A minibinder against D-aminoacyl-tRNA deacylase

The surface that this binder covers on its target, a D-aminoacyl-tRNA deacylase from Eumetazoa, is made of a stretch of strand, the loops around it and a few helical residues. It mixes nonpolar and aromatic side chains with lysine, arginine, histidine and exposed backbone groups. The binder, 88 residues long, meets it mainly with its second and third helices. All structures here are models, and whether binding rises or falls is a computed prediction that no measurement has confirmed.

Target sequence: MTSVQARLLLQQCLSAKLMVQPATEDEEAKYVTINRGLIVYICFLQGASMDTVDKMAKAALNTRLSSSDDGKLVSVLDLPGDVLIIPQATLGGNLKGKVMQYHRNIHKEEGANLYHAFVDLCKQTVQGHEKAKNCYVQAGTYGNRQVFSTETNGPFTHLIEF

Starting binder sequence: GSPDFDVTTAEGLKEAFRYYKEKAEEFMKEEVFTPEEKEELQNIKEAAESMLEWLERGGDETDDLFQAAQIIVAYIKEYIDELEKKRQ

Each candidate is made from the baseline, the best design so far, and is compared with it. The starting binder is the first baseline.

The first candidate changes leucine 65 to valine, and predicted binding is much weaker. In the third helix of the binder, Leu65 rests against Ala89, Thr90 and Tyr102 of the target. With valine the model finds no reliable placement for the binder, so there are no new contacts to read. Valine is shorter and branches next to the backbone, and it may leave this patch poorly covered.

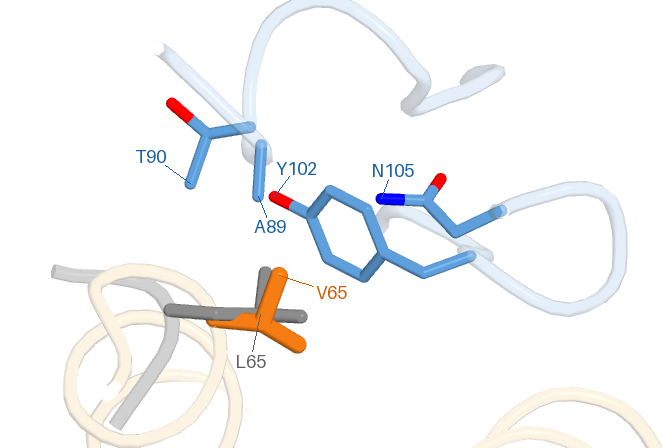
Leucine 65 to valine is shown near target Ala89, Thr90, Tyr102 and Asn105, with the old side chain in gray, the new one in orange and the target's residues in blue. The close-ups each come from a single predicted structure, whose polar contacts are dashed; the description keeps to bonds found in a majority of the models.

Changing glutamate 40 to aspartate is disfavored by the calculation. Glu40, in the binder's second helix, forms a hydrogen bond to the backbone of target Lys98. Aspartate keeps the charge but makes no lasting contact, probably because it is one methylene too short. Elsewhere, binder Gln67 loses its hydrogen bond to target Arg145, and binder Ile72 loses contact with target Val99.

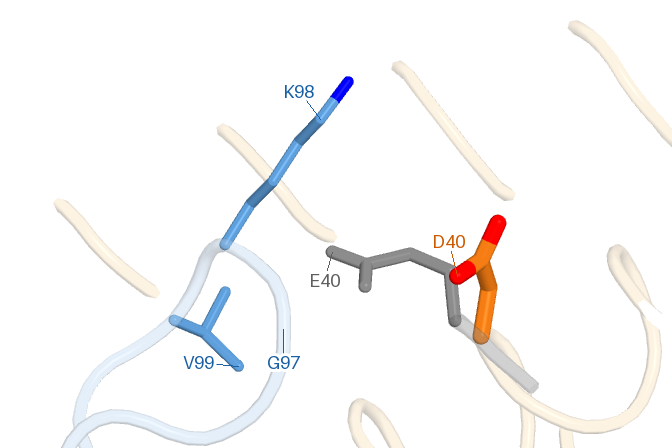
Glutamate 40 to aspartate is shown with target Gly97, Lys98 and Val99.

The next candidate combines arginine 57 to histidine with tyrosine 75 to phenylalanine, and predicted binding is essentially unchanged. In the second helix, His57 lies against target His107, as the arginine does. In the third, Phe75 keeps the tyrosine's contacts with target Lys98 and Val99, which suggests that the ring matters more there than the hydroxyl. Binder Glu53 gains a hydrogen bond to His107, but the baseline stays as it is.

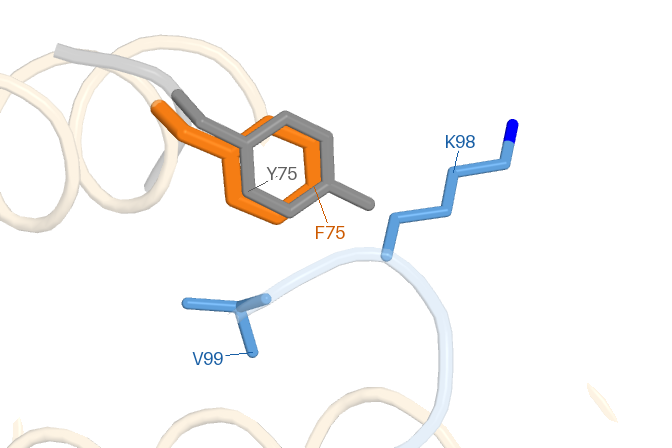
Tyrosine 75 to phenylalanine is shown with target Lys98 and Val99.

With isoleucine 72 to valine, the calculation shows no clear preference. Ile72, in the third helix, touches target Val99, Met100 and Tyr102, while the smaller valine reaches only Val99. Binder Ser50 loses its hold on Tyr102 and binder Glu46 its backbone hydrogen bond to target His103, but binder Asp63 gains a salt bridge with target Lys108. The gains and losses may offset each other, and the mutation is not adopted here.

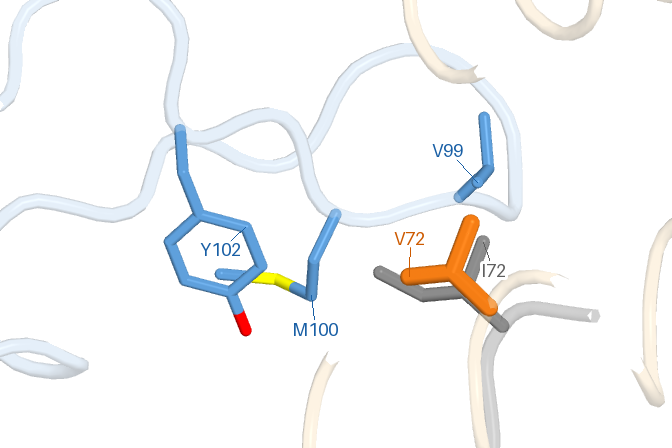
Isoleucine 72 to valine is shown with target Val99, Met100 and Tyr102.

Glutamate 53 to tyrosine gives weaker predicted binding. The glutamate, in the second helix, only grazes target Gln46 and His103. Tyrosine leans on target His107 and forms a hydrogen bond with it, and the salt bridge between binder Asp63 and target Lys108 appears again. These added contacts do not explain the result, although giving up a negative charge beside a rather basic surface could play a part.

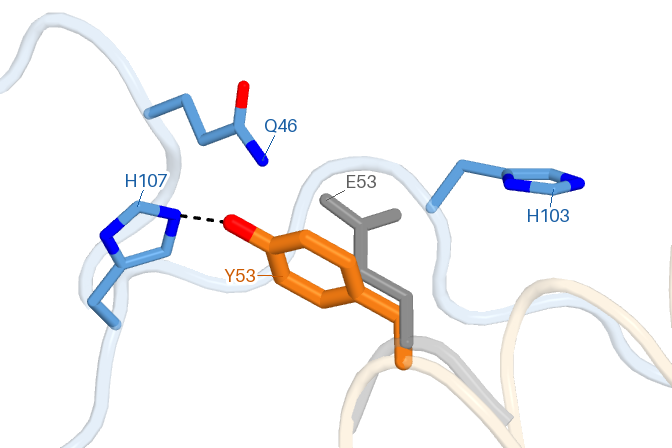
Glutamate 53 to tyrosine is shown with target Gln46, His103 and His107.

Isoleucine 44 to leucine, together with arginine 57 to phenylalanine, leaves predicted binding about level. Leu44, in the second helix, sits against target Val99, which the isoleucine only brushes. However, binder Ala47 loses Val99, and binder Ile72 loses both Val99 and Met100, so the nonpolar contact seems merely to be redistributed. Phe57 retains the contact with target His107, to which binder Glu53 gains a hydrogen bond. Neither mutation is kept.

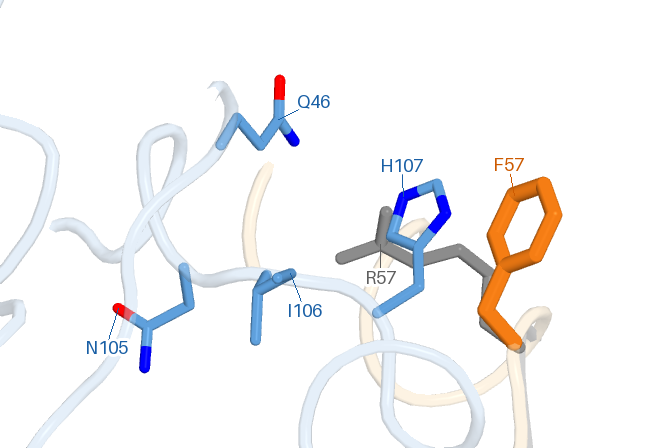
Arginine 57 to phenylalanine is shown with target Gln46, Asn105, Ile106 and His107.

For threonine 62 to arginine, predicted binding is stronger. This position lies in the loop between the binder's second and third helices, and with either residue its backbone forms a hydrogen bond to the backbone of target Arg145. The arginine brings a positive charge close to target Lys108, which would ordinarily be a cost, but the backbone of binder Gly58 gains a hydrogen bond to that lysine. The benefit may therefore come from how the loop settles. The design with Arg62 becomes the baseline.

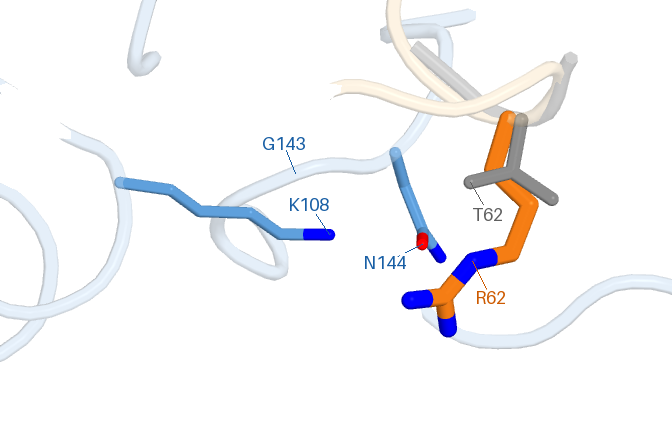
Threonine 62 to arginine is shown with target Lys108, Gly143 and Asn144.

Lysine 85 to glutamate makes no appreciable difference to the prediction. The position is near the end of the binder's third helix, and neither side chain holds a contact with the target. Reversing a charge this far from the interface appears to matter little, and the lysine stays.

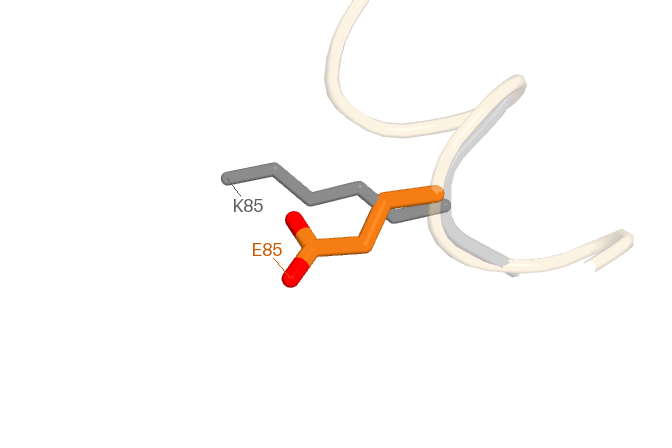
Lysine 85 to glutamate is shown, with no target residue close enough to be drawn.

Leucine 65 to tyrosine is strongly disfavored by the calculation. The tyrosine keeps the leucine's contacts with target Ala89 and Tyr102 and adds a hydrogen bond to the Tyr102 backbone, but it loses Thr90. A rigid ring with a polar tip may sit awkwardly on this patch, though the contacts alone hardly account for so large a drop.

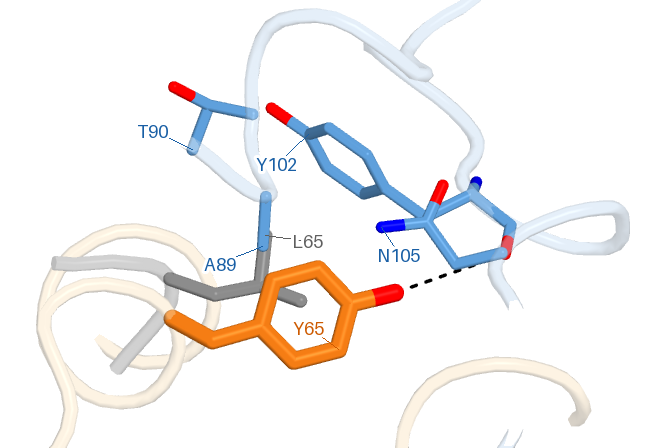
Leucine 65 to tyrosine is shown with target Ala89, Thr90, Tyr102 and Asn105.

When glutamate 40 to serine is paired with glutamate 46 to tyrosine, predicted binding is far weaker. Ser40 lacks the hydrogen bond to the backbone of target Lys98. Glu46, further along the second helix, makes a salt bridge with target Lys96, a hydrogen bond to Gln101 and a backbone hydrogen bond to His103, whereas Tyr46 only skims Gln101. Binder Ile72 also loses target Val99. Stripping polar anchors from this lysine-bearing strand is a plausible cause, but the loss cannot be divided between the two mutations.

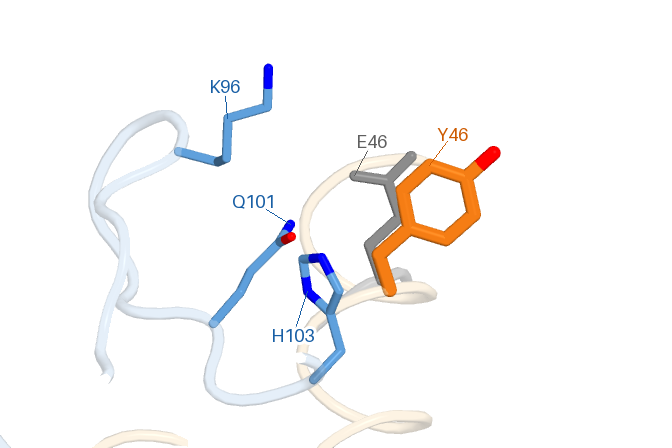
Glutamate 46 to tyrosine is shown with target Lys96, Gln101 and His103.

Leucine 65 to valine returns, now on the Arg62 baseline, and predicted binding is again much weaker. This time there are contacts to read. Valine touches target Ala89 but neither Thr90 nor Tyr102, which supports the inference that it leaves the patch underfilled.

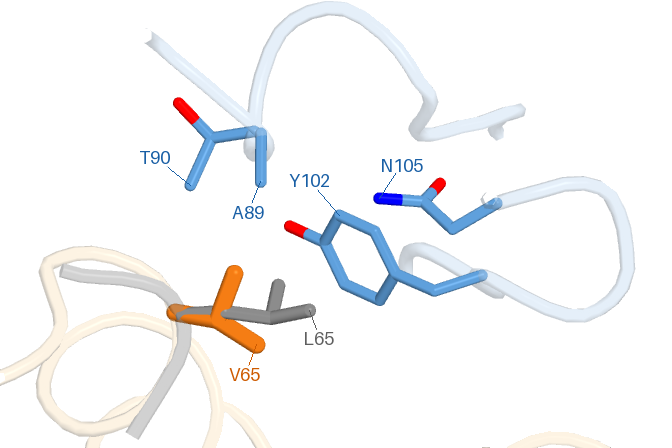
Leucine 65 to valine is shown on the Arg62 baseline with target Ala89, Thr90, Tyr102 and Asn105.

The calculation disfavors alanine 47 to valine. Ala47, in the second helix, lies against target Val99. Valine keeps that contact, also touches target Gln101 and forms a backbone hydrogen bond to it. Its neighbors in the binder pay for this: Glu46 loses its hydrogen bond to Gln101, and Ser50 loses both its packing and its hydrogen bond with target Tyr102. The added bulk probably disturbs the close approach of helix to strand.

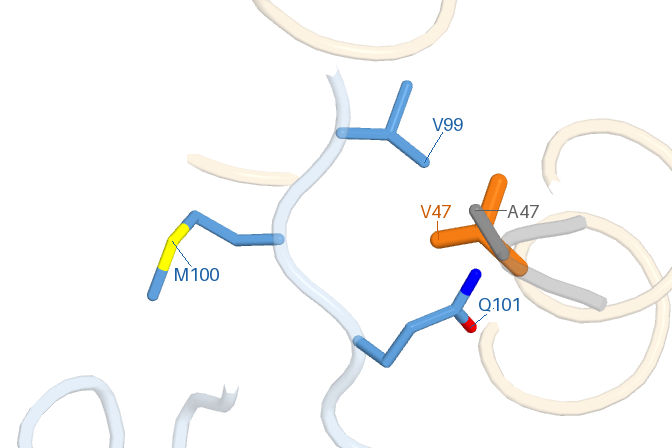
Alanine 47 to valine is shown with target Val99, Met100 and Gln101.

With glutamate 40 to isoleucine, predicted binding is weaker. A hydrocarbon side chain cannot make the glutamate's hydrogen bond to the backbone of target Lys98, and it finds no other steady partner. Binder Ile72 again loses target Val99. Taken with the aspartate and serine, this suggests that the position needs both reach and a hydrogen-bond acceptor.

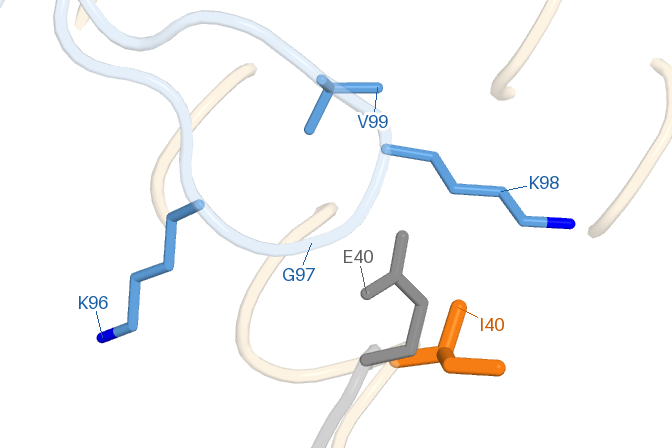
Glutamate 40 to isoleucine is shown with target Lys96, Gly97, Lys98 and Val99.

Leucine 65 to phenylalanine also weakens predicted binding. The ring touches target Ala89, Thr90 and Tyr102, just as leucine does, so the cost seems to arise nearby. Binder Ala68 loses Tyr102 and binder Asp60 loses a salt bridge with target Lys108, although binder Asp64 gains contact with target Gln146. The ring may shift the third helix and the loop before it.

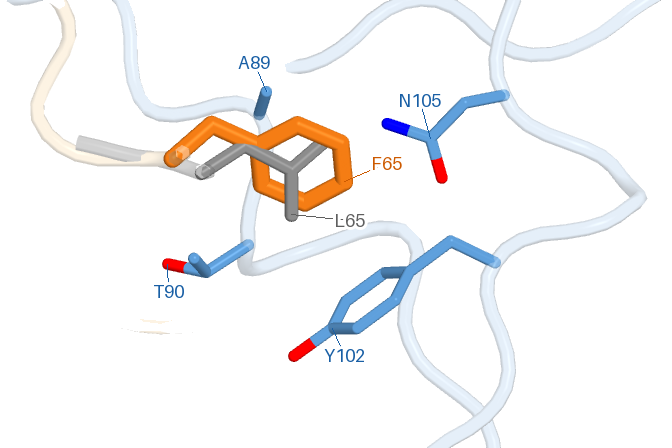
Leucine 65 to phenylalanine is shown with target Ala89, Thr90, Tyr102 and Asn105.

Leucine 55 to glycine is favored by the calculation. Neither residue has a steady contact with the target, so the effect is presumably indirect: glycine may let the end of the second helix relax into a different position. Binder Arg57 trades a hydrogen bond to target His107 for hydrogen bonds to the backbone of Tyr102 and Asn105, and binder Ser50 gains contact with target Gln101. Binder Gly58 loses its bond to target Lys108, but binder Arg62 no longer holds its like charge near that lysine. Gly55 joins Arg62 in the baseline.

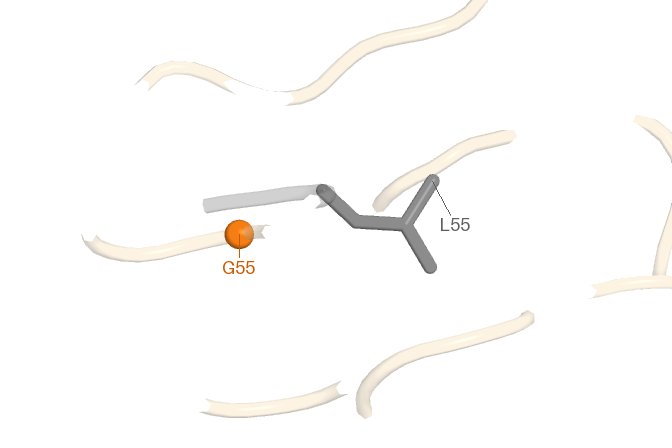
Leucine 55 to glycine is shown, with no target residue near enough to be drawn.

Combining glutamate 46 to leucine with arginine 62 to lysine makes predicted binding weaker. Leu46 touches target Gln101 and makes a backbone hydrogen bond to His103, but it cannot reproduce the glutamate's salt bridge with Lys96 or its hydrogen bond to Gln101. At position 62, a backbone hydrogen bond to target Lys108 gives way to one with Arg145. Binder Asn43 loses its backbone bond to Gln101, and binder Arg57 loses its bond to Tyr102 and its packing with Asn105. The lost polar contacts offer a likely reason, but either mutation could be responsible.

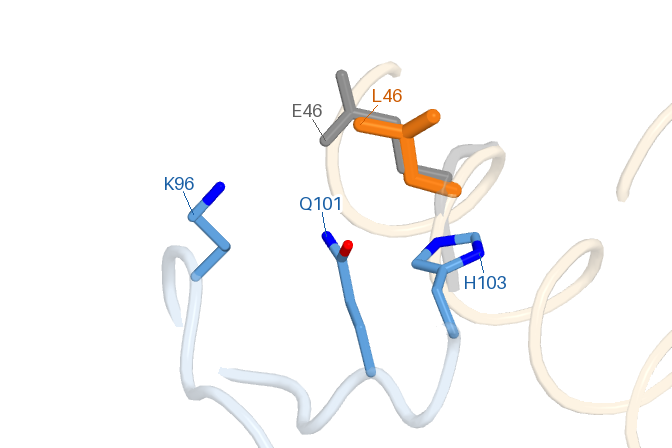
Glutamate 46 to leucine is shown with target Lys96, Gln101 and His103.

With leucine 65 to tryptophan and isoleucine 72 to valine together, predicted binding is much stronger. In the baseline, Leu65 touches target Ala89, Thr90, Tyr102 and Asn105, yet Trp65 has no steady contact with the target at all. Instead, the binder's existing Trp54 comes to lie against Ala89, Tyr102 and Asn105, taking over most of the leucine's patch. Val72 keeps target Val99 and gives up Tyr102. Binder Arg57 loses its bond to Tyr102 and its packing with Asn105, and binder Asp60 its salt bridge with Lys108.

The likely reading is that the binder repacks and offers the patch a different nonpolar side chain. Val72 alone is neutral on the starting design, which points toward the tryptophan, but Trp65 is never tested alone and the gain belongs to the pair. Both mutations are kept.

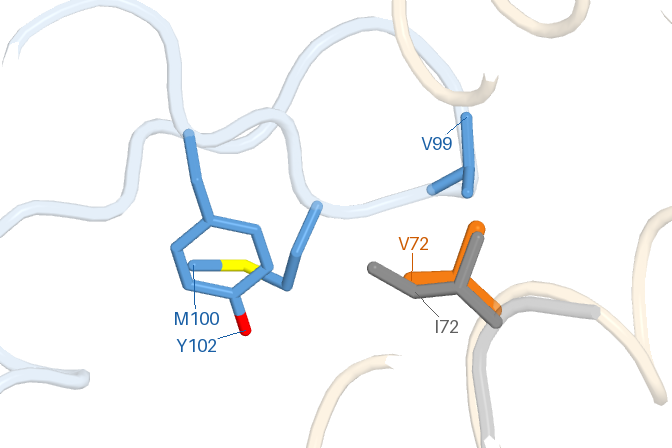
Isoleucine 72 to valine, from the candidate that also carries leucine 65 to tryptophan, is shown with target Val99, Met100 and Tyr102.

This candidate is the best design overall. It differs from the start by Gly55, Arg62, Trp65 and Val72, its predicted binding is much stronger, and its interface is modelled with confidence.

Final binder sequence: GSPDFDVTTAEGLKEAFRYYKEKAEEFMKEEVFTPEEKEELQNIKEAAESMLEWGERGGDERDDWFQAAQIVVAYIKEYIDELEKKRQ

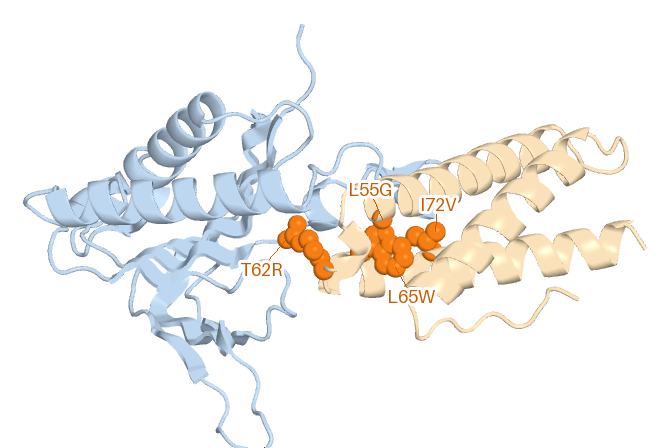
The whole final complex is shown with the target in pale blue, the binder in pale orange and the side chains that differ from the start as orange spheres.

On this target, the predictions favor well-fitted nonpolar cover for Ala89 and Tyr102. Binder Leu65 supplies it at first and Trp54 in the final design, with Met51 and Ala68 also against Tyr102. Valine, tyrosine and phenylalanine at position 65 are all disfavored, and tryptophan is favored in a pairing with Val72 in which it makes no steady target contact itself. Around target Val99, the calculation prefers a small residue at binder position 47, and it tolerates isoleucine or valine at 72 and tyrosine or phenylalanine at 75.

Along the target's strand, the predictions favor long acidic side chains: binder Glu40 for the Lys98 backbone and, less certainly, Glu46 for Gln101, with Asn43 and Ser50 adding hydrogen bonds. At the other end of the interface they favor Gly55 and Arg62. In the final model, binder Arg57 bonds to the backbone of target His103 and Asn105, Arg62 meets Tyr142, and Glu61 and Asp63 form salt bridges with Lys108 and Arg145. The changes to avoid, by these predictions, are shortening Glu40 or making it nonpolar, adding bulk at position 47, and replacing Glu53 with tyrosine. A new contact is not enough to make a mutation favored, and it has to be weighed against what the neighboring residues lose.